Researcher: The target is deoxyuridine 5'-triphosphate nucleotidohydrolase from Rhizobium rhizogenes.

Target sequence: MTIHTDTRPTLNLIRLAHGRGLDLPAYETKGAAGMDLRAAIEDGTTLTLAPGKRALVPSGFIFEIPEGFEAQIRPRSGLAFKNGITCLNSPGTVDSDYRGEVKVLLINHGDEPFEITRGMRIAQVVIAPVTQVRVAEITEVSDTARGAGGFGSTGV

Starting nanobody, numbered sequentially: EVQLVESGGGVVQPGRSLRLSCAASGFTFSEATMHWVRQAPGKGLEWIGNIYSDGVTLYNPSLKSLVTISRDDSTNTLYLQMNSLRAEDTAIYYCAREALYFTDSGPSLFDYWGKGTLVTVSS

Modelled complex:
Amino acid sequence: MTIHTDTRPTLNLIRLAHGRGLDLPAYETKGAAGMDLRAAIEDGTTLTLAPGKRALVPSGFIFEIPEGFEAQIRPRSGLAFKNGITCLNSPGTVDSDYRGEVKVLLINHGDEPFEITRGMRIAQVVIAPVTQVRVAEITEVSDTARGAGGFGSTGV
Amino acid sequence: EVQLVESGGGVVQPGRSLRLSCAASGFTFSEATMHWVRQAPGKGLEWIGNIYSDGVTLYNPSLKSLVTISRDDSTNTLYLQMNSLRAEDTAIYYCAREALYFTDSGPSLFDYWGKGTLVTVSS
Repeated sequence: MTIHTDTRPTLNLIRLAHGRGLDLPAYETKGAAGMDLRAAIEDGTTLTLAPGKRALVPSGFIFEIPEGFEAQIRPRSGLAFKNGITCLNSPGTVDSDYRGEVKVLLINHGDEPFEITRGMRIAQVVIAPVTQVRVAEITEVSDTARGAGGFGSTGV
Repeated sequence: EVQLVESGGGVVQPGRSLRLSCAASGFTFSEATMHWVRQAPGKGLEWIGNIYSDGVTLYNPSLKSLVTISRDDSTNTLYLQMNSLRAEDTAIYYCAREALYFTDSGPSLFDYWGKGTLVTVSS
């Protein structure tokens, strides 16, 4: 008899009042790396994000991220390509012990105003494992073939 | 018209407890995220914590063991319970409503503030 265990971590969400009626983040395809985040601004409100300006937009959710993971808030490629809309602090790191609302820091690098309405998909979230390291100060590094030859200089 | 009115301040001896109230009117209090902020004499603003509409709280880590934020949506009242008060807790205490969003050309993180209530911790 073979016993299978589900090793997938669980992301627990708390829906805030202003997130009422919004879809939960979900993977849209089997191979999706991220889930969409939606704007949890007031229904009937249009937030106009002028060129060069930024806005901090609520997601309507608190994330309880499992220990050993982070949430990364990243731009949606369609908004970035078509409208020049990105996340100013991409990837926005959400620590596993953060208990505030997840908010999306958008910036308009396009040349036209961009309108944000309730429920619009404004970012994606990727759940990723993290490694914490011990930090040790040393005075000498080990030799490698690469040495200090970054930026394609190796093999000259 | 949005109004936030703090009360419960006064002179209190070190080691004592004090509960502040913030009476809210002019908006749907039960849907708002509410904050407490304080300003000690000659200092900048110090964030104390918040409470979301569903009762979830988040605190300034340096104050977490000393304070509790609660809300009563039936009376539109925000509370700050402070315990084991020290002289450095002397400040004007403000309640504030979180703006639903923030832009660099629009309102700050807090769109409405109370006038504050003075707490003096003195032996």

Modeller: All structures and binding outcomes here are computed predictions, not measurements.

Researcher: Does swapping the binder's aspartate 104 to threonine do anything to binding?

Modeller: Not really, it is predicted to be neutral. In CDR3, Asp104 rests against target Lys53 and forms a salt bridge with target Arg54. Threonine gives up both but still touches Arg54 and adds a backbone hydrogen bond to it, which may compensate. The start remains the running best.

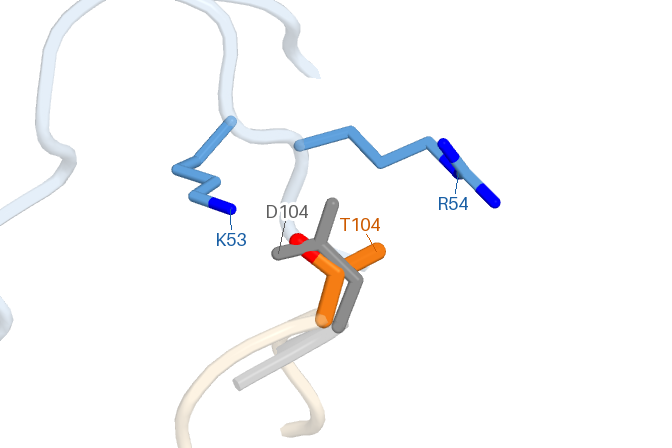
Aspartate 104 to threonine beside target Lys53 and Arg54, with the old side chain gray, the new one orange and target residues blue. These views use one predicted model apiece and draw its polar contacts as dashes; only those that persist from model to model count as bonds in the text.

Researcher: Would one anticipate weaker binding from aspartate 54 to tryptophan, in CDR2?

Modeller: Yes, much weaker binding is predicted. Asp54 only grazes target Ile14, Arg15 and Leu16, and the tryptophan design has no reliable bound structure. The large ring may not fit there.

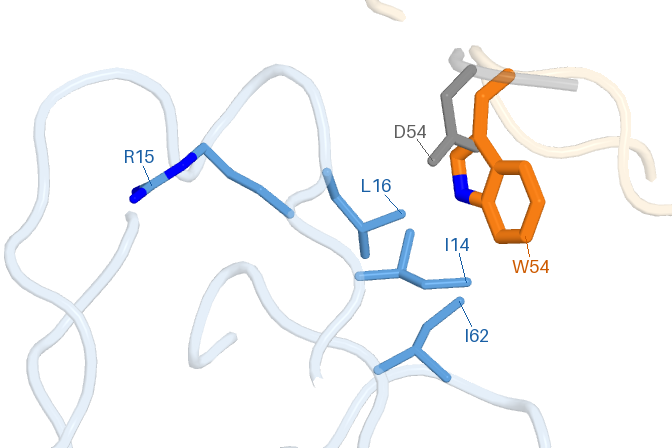
Aspartate 54 to tryptophan near target Ile14, Arg15, Leu16 and Ile62.

Researcher: What's the likely effect of serine 53 to glutamine with leucine 100 to phenylalanine?

Modeller: A large predicted loss. Ser53 in CDR2 hydrogen-bonds to the backbone of target Ala17, while Leu100 in CDR3 nestles against target His18, Ile41 and Glu42. The new design cannot be placed with confidence. Both replacements are bulkier, so either could crowd the interface.

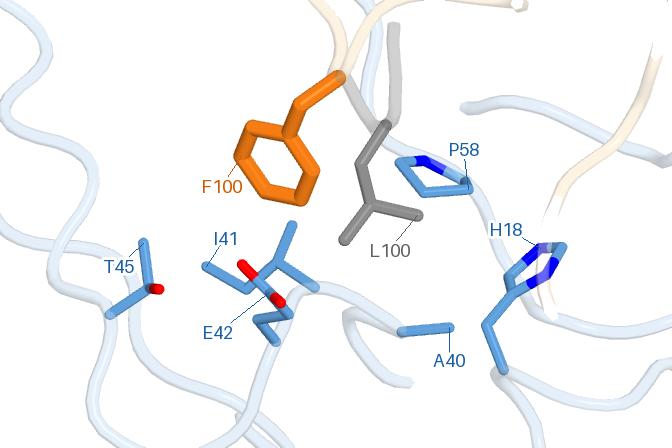
Leucine 100 to phenylalanine, overlaid on the earlier pose, near target His18, Ile41, Glu42 and Pro58.

Researcher: Up, down or flat: where does serine 53 to threonine take binding?

Modeller: Down, in the prediction. The pose is too uncertain to tell whether the bond to target Ala17 survives. Threonine keeps a hydroxyl, but its branching methyl may sit awkwardly so near the target backbone.

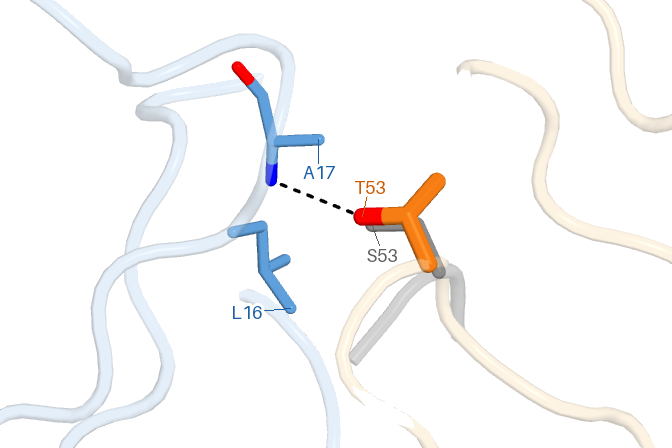
Serine 53 to threonine beside target Leu16 and Ala17.

Researcher: True or false: serine 53 to aspartate with leucine 100 to methionine would favor binding.

Modeller: True, as modelled, and this becomes the running best. Asp53 keeps the bond to target Ala17, lies against Leu16 and Ala17, and hydrogen-bonds to both the backbone and side chain of target His18. Met100 retains only target Ile41, which binder Tyr101 stops touching, and binder Asp54 settles against target Leu16. A short carboxylate seems suited to these hydrogen-bond donors, though neither swap can take sole credit.

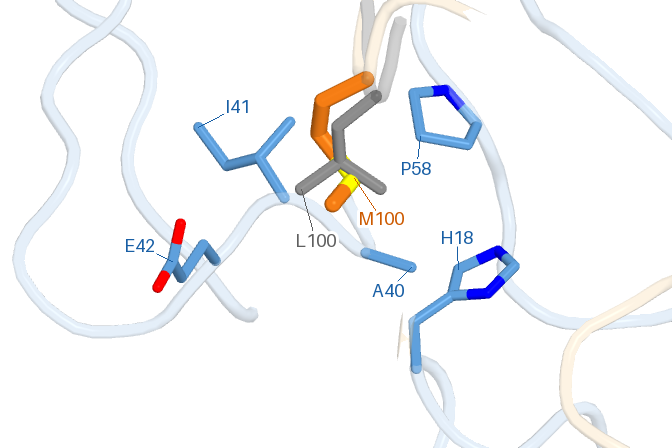
Leucine 100 to methionine near target His18, Ile41, Glu42 and Pro58.

Researcher: Valine 56 to isoleucine with glycine 106 to asparagine: good or bad for binding?

Modeller: Bad; predicted binding drops. Val56 in CDR2 touches target Ile14 and Ile62, whereas isoleucine reaches only Ile14. Binder Glu31 loses its salt bridge to target Arg20 and approaches the like-charged target Glu42. Position 106 in CDR3 has no steady contact either way, but replacing glycine could restrict the loop, so either swap may be responsible.

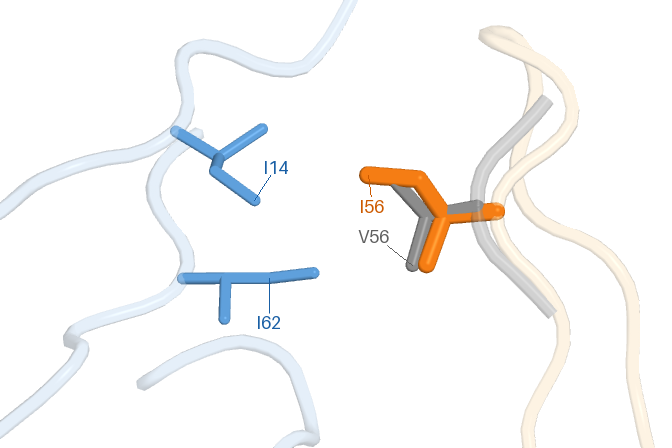
Valine 56 to isoleucine beside target Ile14 and Ile62.

Researcher: Does phenylalanine 102 to arginine change binding at all?

Modeller: Yes, it is predicted to weaken it greatly. Phe102 in CDR3 leans on target Leu56, and their backbones share a hydrogen bond. With arginine, no dependable pose emerges. In this design, at least, a charge may be hard to accommodate beside that leucine.

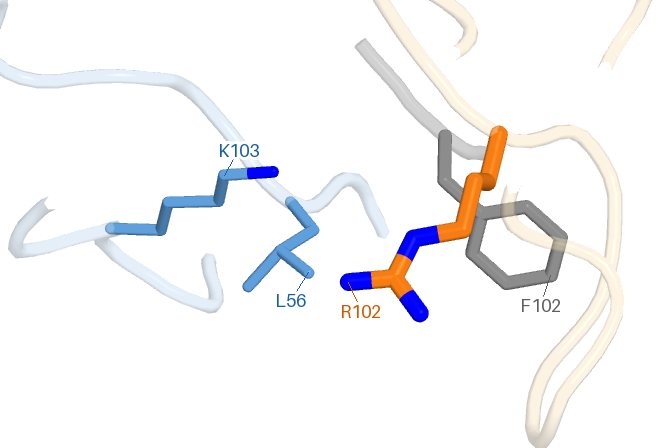
Phenylalanine 102 to arginine, overlaid on the earlier pose, near target Leu56 and Lys103.

Researcher: Would one expect the leucine 58 to asparagine design to bind less well than the running best?

Modeller: Yes, far weaker binding is expected. Leu58 in CDR2 lies against target Arg99. Losing that packing may matter here, but the new pose is too uncertain to show what asparagine does.

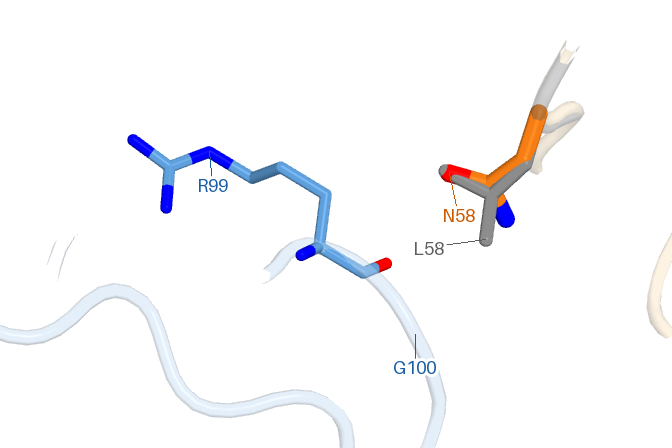
Leucine 58 to asparagine, overlaid on the earlier pose, near target Arg99 and Gly100.

Researcher: What's the likely effect of tyrosine 101 to lysine with phenylalanine 102 to asparagine?

Modeller: Likely a large loss in computed binding. These CDR3 rings cover target Leu47 and Leu56 respectively, and the design has no trustworthy placement without them. Two polar replacements probably match those leucines poorly, though their effects cannot be separated.

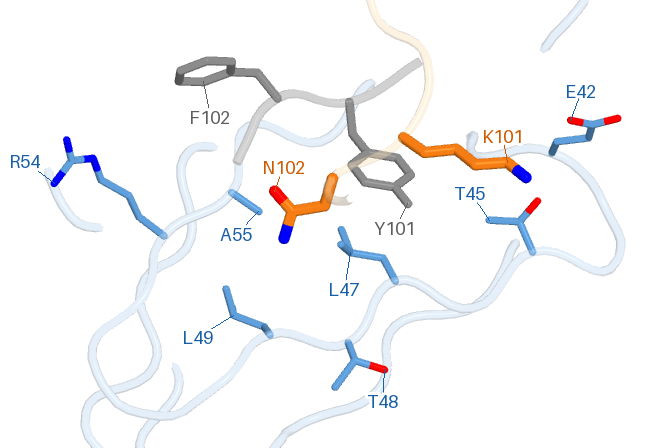
Tyrosine 101 to lysine and phenylalanine 102 to asparagine, overlaid on the earlier pose, near target Glu42, Leu47, Arg54 and Ala55.

Researcher: Up, down or flat for aspartate 54 to valine?

Modeller: Up by a large predicted margin, making this the running best. Asp54 touches only target Leu16, while valine reaches Ile14 too. Binder Tyr101 regains target Ile41, although binder Asp53 loses its bonds to target His18 and binder Val56 leaves Ile14. Given the tryptophan result, this nonpolar patch seems to prefer a side chain that is both hydrophobic and compact.

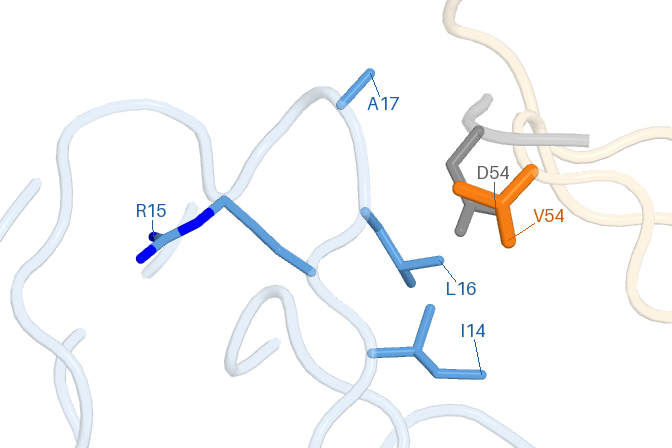
Aspartate 54 to valine near target Ile14, Arg15, Leu16 and Ala17.

Researcher: True or false: tyrosine 101 to aspartate with aspartate 104 to lysine would favor binding.

Modeller: False; the pair is predicted to disfavor it. Tyr101 sits against target Ile41 and Leu47, but aspartate merely brushes Glu42 and Thr45. Lys104 makes no steady contact, forfeiting the salt bridge and hydrogen bonds to target Arg54, perhaps through charge repulsion. The pose shifts, and binder Phe102 moves onto Ile41 and Leu47, losing its backbone bond to target Leu56. Either swap could contribute.

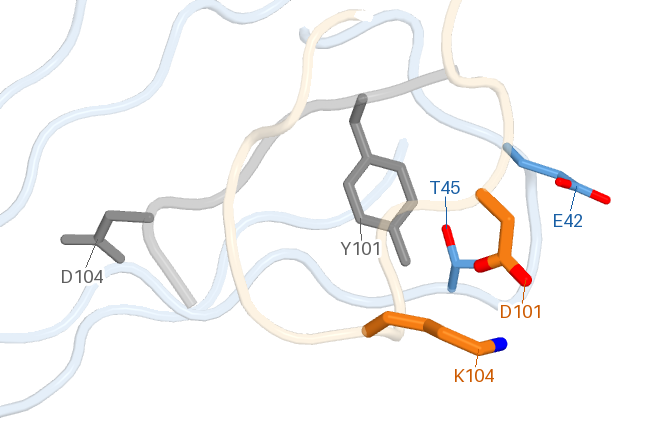
Tyrosine 101 to aspartate and aspartate 104 to lysine, with the old binder overlaid on the new pose and target Glu42 and Thr45 drawn.

Researcher: Methionine 100 to leucine with phenylalanine 102 to arginine: good idea or bad?

Modeller: Neither; predicted binding holds steady, and the running best stays. Leu100 keeps target His18 and Ile41 and adds Pro58. Arg102 preserves the backbone bond to target Leu56 and rests against it, plausibly through its nonpolar stem. Arginine's earlier penalty thus seems to depend on context. This design has both Val54 and Leu100, and the contacts don't reveal which matters.

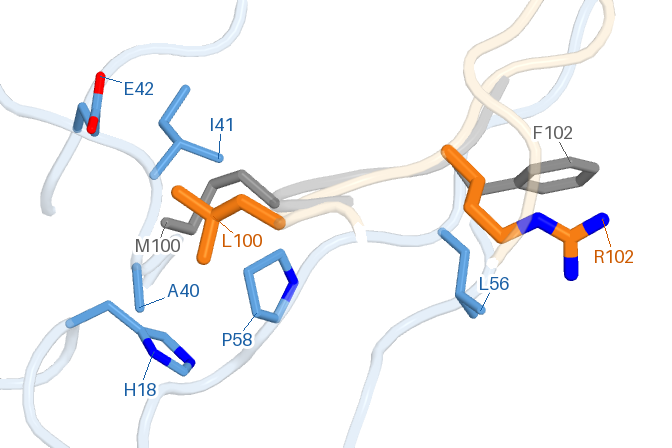
Methionine 100 to leucine and phenylalanine 102 to arginine near target His18, Ile41, Leu56 and Pro58.

Researcher: Does tyrosine 52 to leucine do anything to binding?

Modeller: Yes, it sharply weakens modelled binding. Tyr52 in CDR2 spans target Leu16, Ile62, Gly100 and Glu101, and hydrogen-bonds to the Glu101 backbone. Leucine keeps only Leu16 and Ile62. Binder Val54 also leaves target Ile14, and binder Leu58 leaves target Arg99. Hydrophobicity alone apparently cannot replace tyrosine's reach and hydrogen bond.

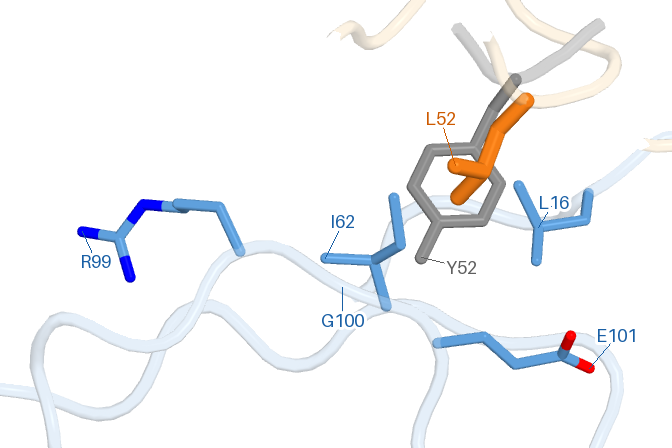
Tyrosine 52 to leucine near target Leu16, Ile62, Gly100 and Glu101.

Researcher: Would one anticipate weaker binding from glutamate 31 to methionine with tyrosine 52 to lysine?

Modeller: Yes, far weaker binding is predicted, with no reliable pose. Glu31 in CDR1 touches target Ala17 and forms a salt bridge with Arg20, which methionine cannot make. Lysine puts a charge where the tyrosine ring meets target Leu16 and Ile62. Both are plausible costs, in unknown shares.

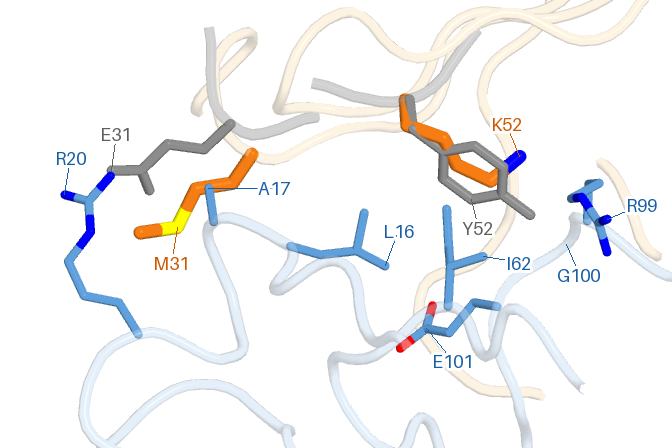
Glutamate 31 to methionine and tyrosine 52 to lysine near target Leu16, Arg20, Ile62 and Glu101.

Researcher: What's the likely effect of leucine 58 to asparagine with serine 105 to aspartate?

Modeller: A predicted gain, and both swaps are kept. Leu58 touches target Arg99 and Gly100; asparagine stays against Arg99 and hydrogen-bonds to its backbone, a role an amide suits. Position 105 in CDR3 has no steady contact before or after. Since Asn58 alone fares badly in the earlier design, it may depend on Val54, Asp105 or both. The contacts don't explain the reversal.

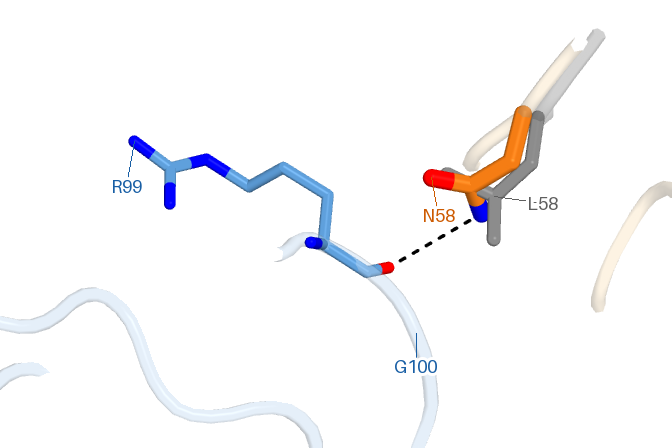
Leucine 58 to asparagine beside target Arg99 and Gly100.

Researcher: Which design ranks best overall?

Modeller: This last one, carrying Asp53, Val54, Asn58, Met100 and Asp105, and predicted to bind far better than the start.

Final sequence: EVQLVESGGGVVQPGRSLRLSCAASGFTFSEATMHWVRQAPGKGLEWIGNIYDVGVTNYNPSLKSLVTISRDDSTNTLYLQMNSLRAEDTAIYYCAREAMYFTDDGPSLFDYWGKGTLVTVSS

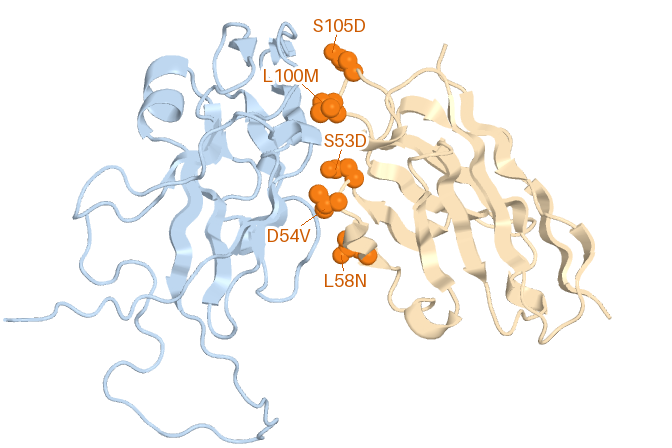
The whole final complex, with the target pale blue, the binder pale orange and side chains that differ from the start as orange spheres.

Researcher: What does this target want from a binder?

Modeller: In CDR2, the predictions most clearly favor tyrosine at 52, reaching from target Leu16 to the Glu101 backbone, and a compact hydrophobic residue at 54 against target Ile14. Short hydrogen-bonding residues, Asp53 and Asn58, are favored in combination with Met100 and Asp105 respectively.

In CDR3, the favored designs cover target Ile41, Leu47 and Leu56 with nonpolar or aromatic side chains at 100 to 102, and keep the backbone bond to Leu56. Acidic residues at 31 and 104 pair with target Arg20 and Arg54, although threonine at 104 does about as well in the starting design.

The predictions argue against tryptophan at 54, threonine at 53, replacing Tyr52, and the paired swaps that put a charge at 101. Arg102 and Asn58 vary with the surrounding sequence, so each needs judging in the design that will carry it.